# Nanobody design against a Nocardioides sigma-70 region 2 protein

The target is an RNA polymerase sigma-70 region 2 domain-containing protein from Nocardioides.

Target sequence: MPQMASGRAPVALRAVSGDERRHDELEHLLVRSGRGDVDAFTELYDHLAPRVFGLVTRLVPDPAASEAITCEAFVDAWRRSASYDPERCSATAWVLVVAHRLAVRAARA

Starting nanobody, numbered sequentially along the chain: QVQLVESGGGLVQPGGSLRLSCAASGSLFEYLSQGWYRQAPGKQRELVAHISSRGSTNYADSVKGRFTISRDNAKNTVYLQMNSLKPEDTAVYYCNESLYKPRGGLPDDGEIFNSWGQGTQVTVSS

Modelled complex:
């Protein structure tokens, strides 16, 4: 009772700010990125970059190459983000697939 | 490059059961959607069952109540439990892994990620 009566925003709103995010929040960030919201994309990057880097490193173990490909993946994701549809896939999956394509292509070179 | 390997097909009498498995070799399994499709000779490939990365399932009307799709992220494997099999279920069954949910048909080939297995034969014959 007291925590519900604290006068603060509903629990869902308080959980948004700076906390570890649910994938629903990542979907909203990617949708906003597609609309040109650089701050939303920066937040998306902060949440996903370690996972993207881990994926890329498994395919391209060289650290300098992995870092470069990870950066390229997020640039490509930004450029493609207007086409993202949250009804068809998660934001995490969408970004990881973009990164996977780049890493596979680099691994073949 | 993702490889999908189907197994578990075979010959079975009407009313029988089979369990198909599809093992994926890629690292994106838990983030992708998987589905089972089938193609009888001279017919187009059609959706049988689909499971999203979050576990939501969708079935063709002809198999509802008889077939169950499931996935095991730890094994990178998707399953199709097929009960009460009928001669009309005879087909080559294909596993698919894709980024996007299909729009009522086959996954779009123009999408970033769409991968198919080689297929496993299921024959239901009295």
């Amino acid at each position: 009772m007291p925590q519900m009566a604290s006068g603060r925003a509903p629990v869902a709103l308080r959980a948004v700010s700076g906390d570890e995010r649910r994938h629903d929040e990542l979907e909203h960030l990617l949708v906003r990125s597609g609309r040109g919201d650089v701050d939303a994309f920066t937040e998306l990057y902060d949440h996903l970059a370690p996972r993207v880097f881990g994926l890329v490193t498994r395919l391209v173990p060289d650290p300098a190459a992995s870092e470069a490909i990870t950066c390229e993946a997020f640039v490509d994701a930004w450029r493609r983000s207007a086409s993202y549809d949250p009804e068809r896939c998660s934001a995490t999956a969408w970004v990881l697939v973009v990164a996977h394509r780049l890493a596979v292509r680099a691994a073949r070179a | 490059q993702v490889q999908l390997v189907e197994s578990g097909g075979g010959l079975v009498q009407p009313g029988g059961s089979l369990r198909l498995s599809c093992a994926a070799s890629g690292s994106l399994f838990e983030y992708l959607s998987q589905g089972w499709y089938r193609q009888a000779p001279g017919k187009q490939r059609e959706l049988v069952a689909h499971i999203s990365s979050r576990g939501s399932t969708n079935y063709a009307d002809s198999v509802k109540g008889r077939f169950t799709i499931s996935r095991d992220n730890a094994k990178n494997t998707v399953y199709l439990q097929m009960n009460s099999l009928k001669p009309e279920d005879t087909a080559v069954y294909y596993c698919n892994e894709s980024l996007y949910k299909p729009r009522g048909g086959l996954p779009d080939d123009g999408e970033i990620f769409n991968s198919w297995g080689q297929g496993t034969q299921v024959t239901v014959s009295s």

All structures and outcomes here are predictions, and none has been tested by experiment.

1. The binder's L99, in CDR3, rests against the target's C89, A93, W94 and V97, and its F113 also meets V97. What does making both polar with L99Q+F113N do? The prediction is about level with the start, which stays in place. Both new residues still reach V97 and Q99 keeps C89, but it loses A93 and W94. In CDR1, L28 leaves target L55 and Y31 leaves target A93, while S27 gains a hydrogen bond to target H100 that may offset these losses.

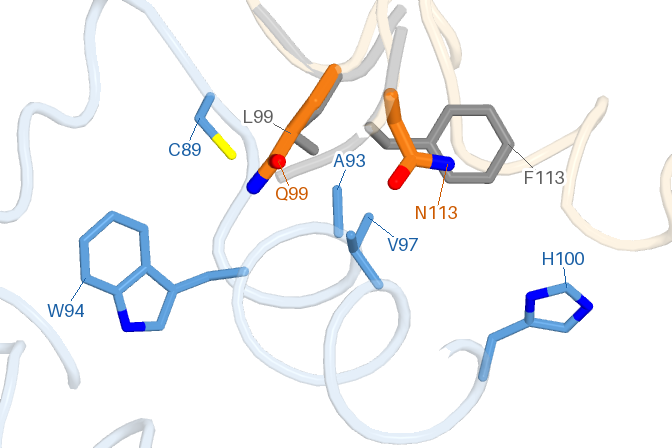
L99Q+F113N beside target C89, A93, W94, V97 and H100, with old side chains gray, new ones orange and target residues blue. Here and below, any dashes link polar atoms that lie close in one sampled model; the text follows the consensus of the predictions, so the two can differ.

2. In CDR2, the binder's R54 touches target H23 and forms a salt bridge with target E27. In CDR3, R103 lies against the like-charged target R88. How does R54N+R103Q compare? It scores much the same and is not kept. N54 has no lasting contact, while Q103 stays against R88. Either both charges matter little, or relief from repulsion balances the lost salt bridge.

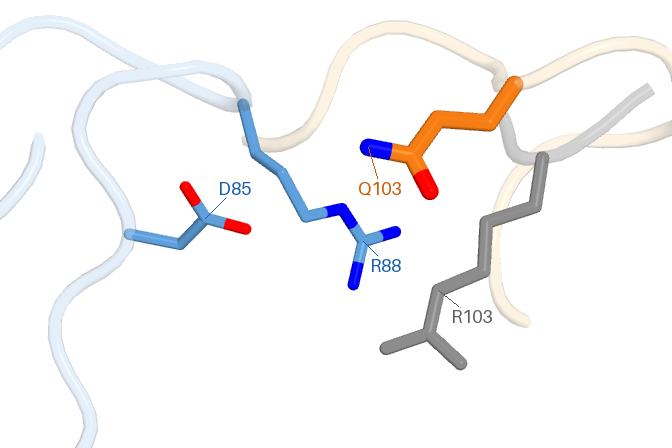
R103Q near target D85 and R88.

3. L99F+R103D enlarges the binder's leucine among target C89, A93, W94 and V97 and reverses its charge beside target R88. Does this help? It is expected to hurt badly, and the variant cannot be placed reliably on the target. A rigid ring may not fit where leucine and flexible glutamine do, or aspartate may disturb CDR3 despite its seemingly suitable charge.

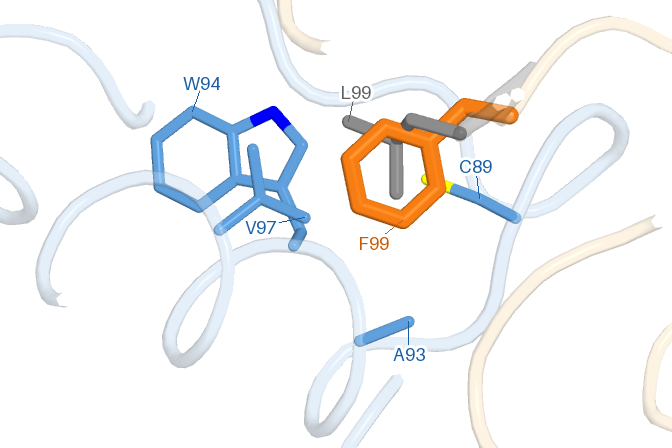
L99F laid onto the earlier design's pose, with target C89, A93, W94 and V97.

4. The binder's Y31 covers target T92, A93 and L96, and its Y100 leans on R88 and C89 in a target loop. What follows from Y31L+Y100W? The pair comes out behind in the prediction. W100 reaches further, adding target Y84, D85 and W94, but L31 loses T92 and the binder's L28 loses target L55. Broader contact in CDR3 apparently fails to make up for a looser fit in CDR1.

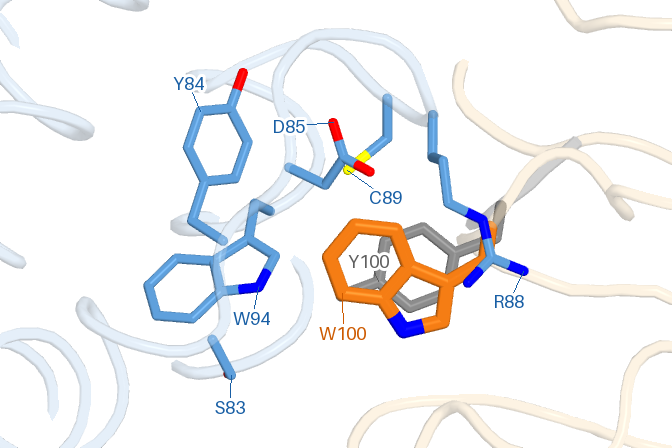
Y100W with target Y84, D85, R88, C89 and W94.

5. The binder's L28 sits among L55, L96, V97 and H100 on the target's helices, while its L32 only grazes V97. How does L28G+L32I fare? It scores far below the start, with no dependable binding arrangement. Glycine removes the side chain from a largely hydrophobic patch and makes the loop more flexible. That is the likelier cause, although L32I may contribute.

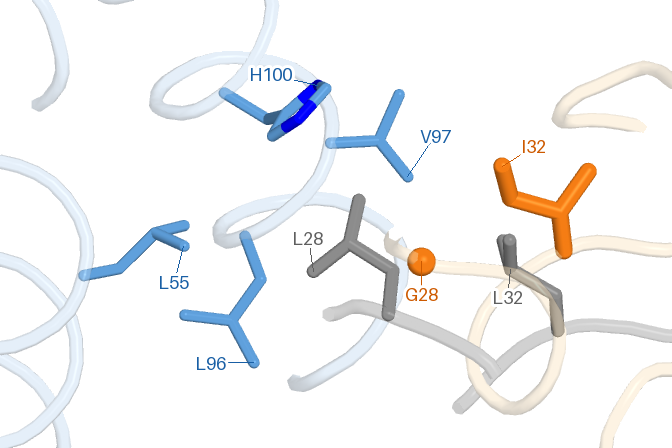
L28G+L32I with target L55, L96, V97 and H100.

6. L28I+R103A swaps that same leucine for its isomer and trims the binder's arginine beside target R88. What is the effect? The variant is expected to be a weaker binder. I28 keeps target L55 and H100 but loses L96 and V97, and A103 no longer reaches the target. Isoleucine branches closer to the backbone, so shape may matter here as well as hydrophobicity.

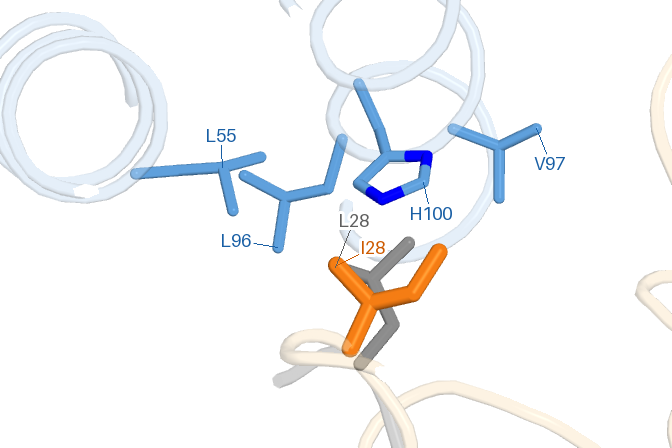
L28I with target L55, L96, V97 and H100.

7. L28F+Y100L puts a ring in the binder's contact with target L55, L96, V97 and H100, and takes one from its contact with R88 and C89. Is the exchange favorable? It is computed to be strongly unfavorable. L100 keeps both partners, but F28 loses V97 and the binder's L99 loses target W94. The larger residue at 28 may prevent close seating, though the loss of the tyrosine could also count.

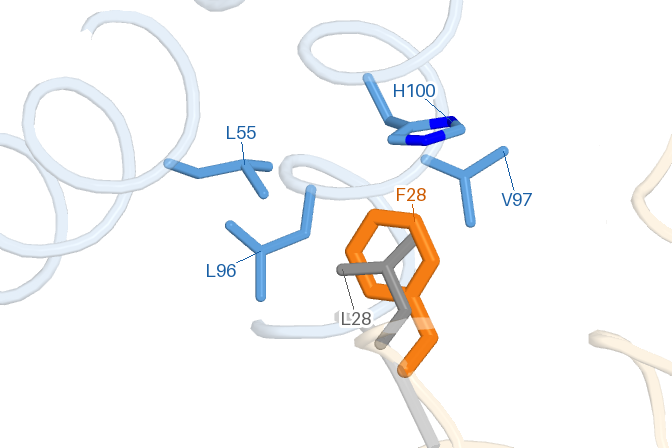
L28F with target L55, L96, V97 and H100.

8. The binder's S27 only brushes target L55 and R58, and its S52, in CDR2, has no persistent contact. What happens with S27L+S52T? The variant scores above the start and becomes the best design so far. L27 lies against target L55, R58 and L59, while T52 stays clear. The gain probably comes from extending the hydrophobic contact over the two leucines and the nonpolar stem of the arginine.

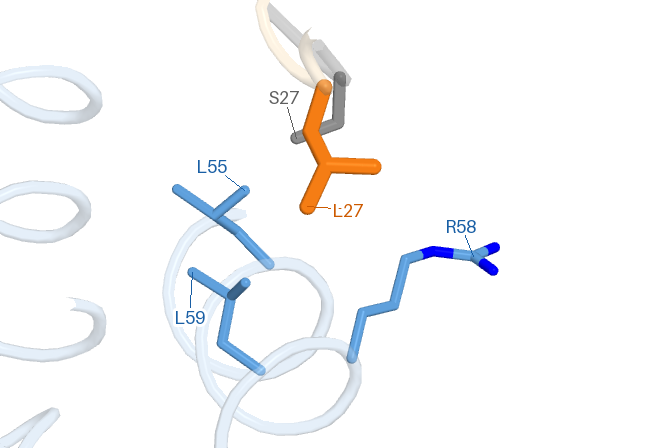
S27L with target L55, R58 and L59.

9. R54K+F113L keeps the binder's positive charge by target H23 and E27, and a hydrophobic group on V97. How do these conservative mutations do? They are expected to hurt and are dropped. K54 keeps H23 but not the salt bridge, L113 keeps V97, and the binder's I112 loses target R101. Asparagine was tolerated at each position in steps 1 and 2, so neither the missing bridge nor the missing ring is a sufficient explanation.

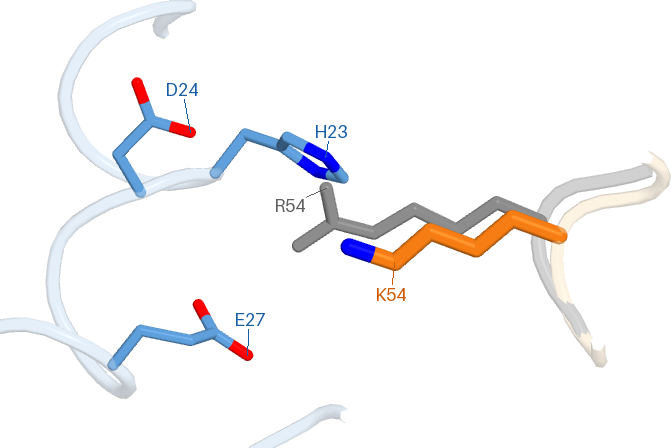
R54K with target H23, D24 and E27.

10. In CDR3, the binder's I112 touches target V97 and R101, and its F113 touches V97. Where does I112L+F113Y land? It comes out ahead in the prediction and is carried forward. L112 keeps R101 but gives up V97, Y113 stays on V97, and the binder's Y31 loses a contact it had acquired with target R51. These contacts do not explain the gain, and neither mutation can be credited alone.

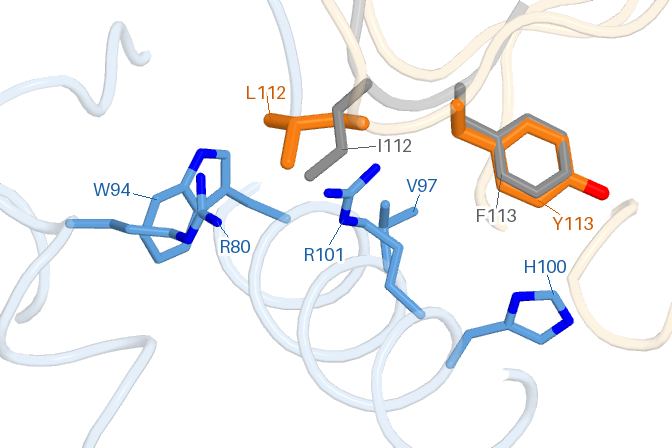
I112L+F113Y with target R80, W94, V97, H100 and R101.

11. L28W+L32I brings the largest side chain to the binder's site among target L55, L96, V97 and H100, and alters the leucine skimming V97. What results? The variant scores far below the best design so far and adopts a different pose. W28 hydrogen-bonds to H100 and touches V97 and target L13, but abandons L55 and L96. I32 only grazes target V97 and R101. Tryptophan probably cannot fit the original site, although L32I again prevents a clean attribution.

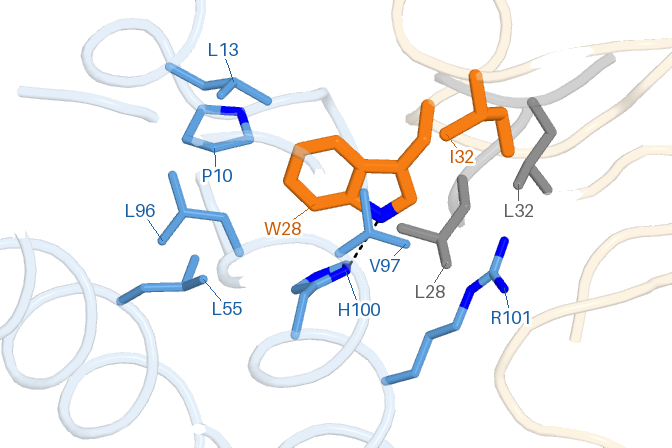
L28W+L32I with target L13, L55, L96, V97, H100 and R101.

12. Neither P102 nor E111 in the binder's CDR3 makes lasting contact with the target. Does P102T+E111D matter? It is expected to help, and this becomes the best design so far. The new residues also stay off the target, so their contacts offer no explanation. Freeing the backbone from proline or shortening the acidic side chain might let the loop settle better.

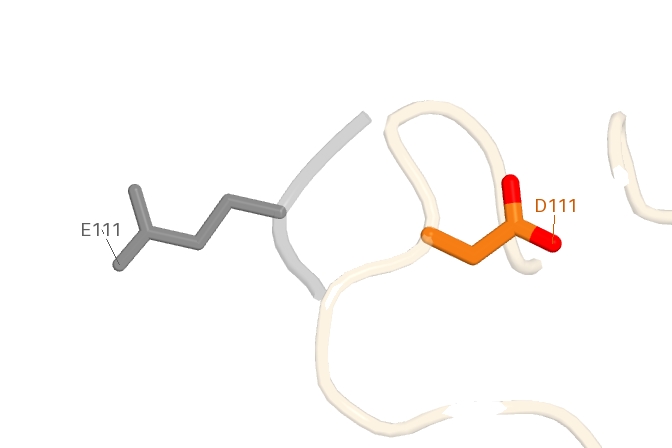
E111D, with the old binder laid onto the new pose and no target residue close enough to draw.

13. L28T+R103P puts a small polar residue at the binder's contact with target L55, L96, V97 and H100, and a proline beside R88. How does it compare? It is expected to be a much weaker binder. The pose shifts, T28 retains only H100, and P103 is out of contact. Threonine seems too short and polar for the patch, and proline may also distort CDR3.

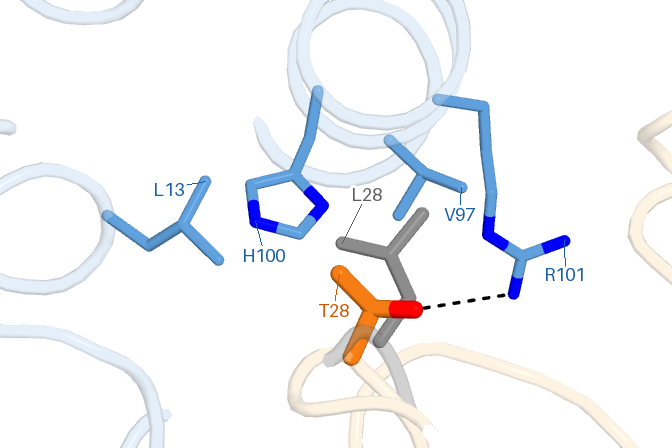
L28T with target L13, V97, H100 and R101, the old binder laid onto the new pose.

14. The binder's K101 lies against target R88, their backbones joined by a hydrogen bond, and its D108 now forms a salt bridge with that arginine. What does K101Y+D108W do? It falls far behind in the prediction. Y101 still touches R88, but the hydrogen bond is gone, W108 makes no lasting contact, and the binder's R103 no longer holds its charge near R88. The aromatic residues probably undo a polar arrangement that anchors CDR3.

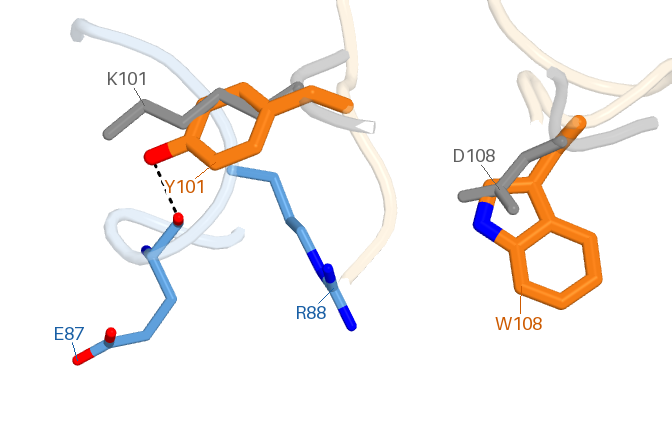
K101Y+D108W with target E87 and R88.

15. Y100F+R103K removes the hydroxyl from the binder's ring on target R88 and C89, and changes the basic residue beside R88. Is there a difference? The computed result is essentially unchanged, so the best design so far stands. F100 keeps both partners, while K103 loses contact. Neither the hydroxyl nor direct contact from position 103 appears essential.

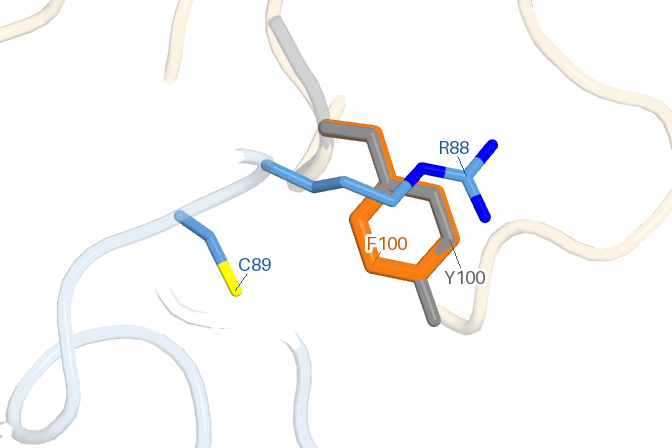
Y100F with target R88 and C89.

16. The binder's L112 now rests on target W94 and R101, with a backbone hydrogen bond to R101, and its R103 remains beside target R88. What comes of R103E+L112Q? The pair is computed to be highly unfavorable and is not kept. E103 forms no salt bridge, and Q112 hydrogen-bonds to R101 but loses W94. The binder's L28 and L99 lose target L96 and W94 respectively, while Y31 gains target R51 and Y113 gains a hydrogen bond to target H100. Lost hydrophobic contact may outweigh these gains, though an acid at 103 is also suspect after step 3.

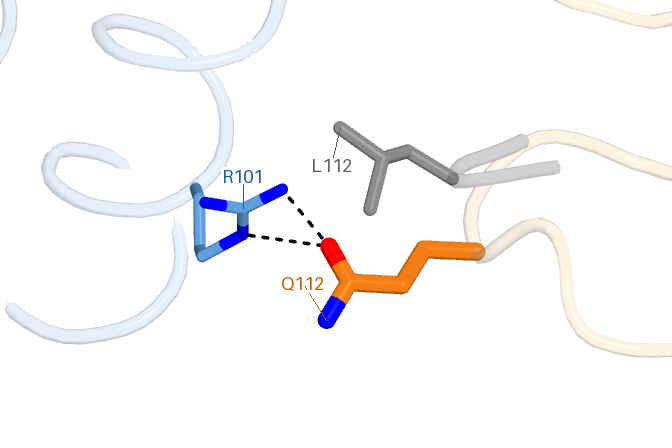
L112Q with target R101, the old binder laid onto the new pose.

The best design overall comes from step 12 and carries S27L+S52T+P102T+E111D+I112L+F113Y. It scores far above the start, with a confidently predicted interface.

Final sequence: QVQLVESGGGLVQPGGSLRLSCAASGLLFEYLSQGWYRQAPGKQRELVAHITSRGSTNYADSVKGRFTISRDNAKNTVYLQMNSLKPEDTAVYYCNESLYKTRGGLPDDGDLYNSWGQGTQVTVSS

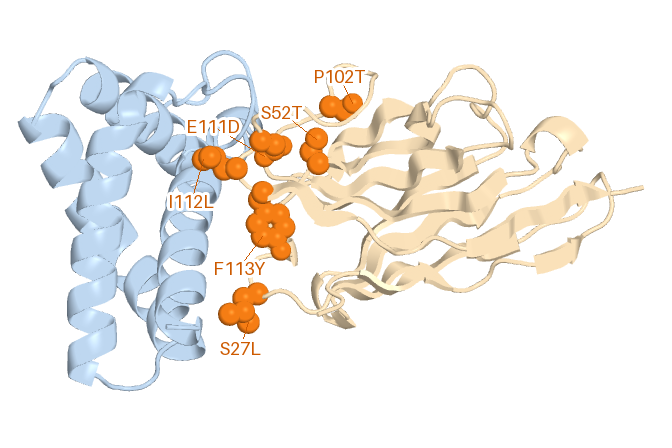
The final complex, with the target pale blue, the binder pale orange and side chains that differ from the start as orange spheres.

The predictions favor hydrophobic side chains fitted closely to the target's helices. In the binder's CDR1, that means leucine at 27 on target L55, R58 and L59, leucine at 28 among L55, L96, V97 and H100, and tyrosine at 31 over T92, A93 and L96. In CDR3, they favor leucine at 112 on target W94 and R101 and tyrosine at 113 on V97. Leucine at 99 suits the target's C89, A93, W94 and V97, though glutamine there with asparagine at 113 is tolerated.

At the target's R88 loop, the predictions favor tyrosine or phenylalanine at binder position 100, the backbone hydrogen bond from K101 and the salt bridge from D108. Away from the contact surface, they prefer T102 and D111 together.

Above all, they argue against replacing the binder's L28, since every variant that does so scores lower. They also disfavor an acid or proline at 103, phenylalanine at 99, glutamine at 112, and bulky aromatics at 101 and 108. Because mutations come in pairs, each of these warnings is less certain for a single residue than for the combination tried.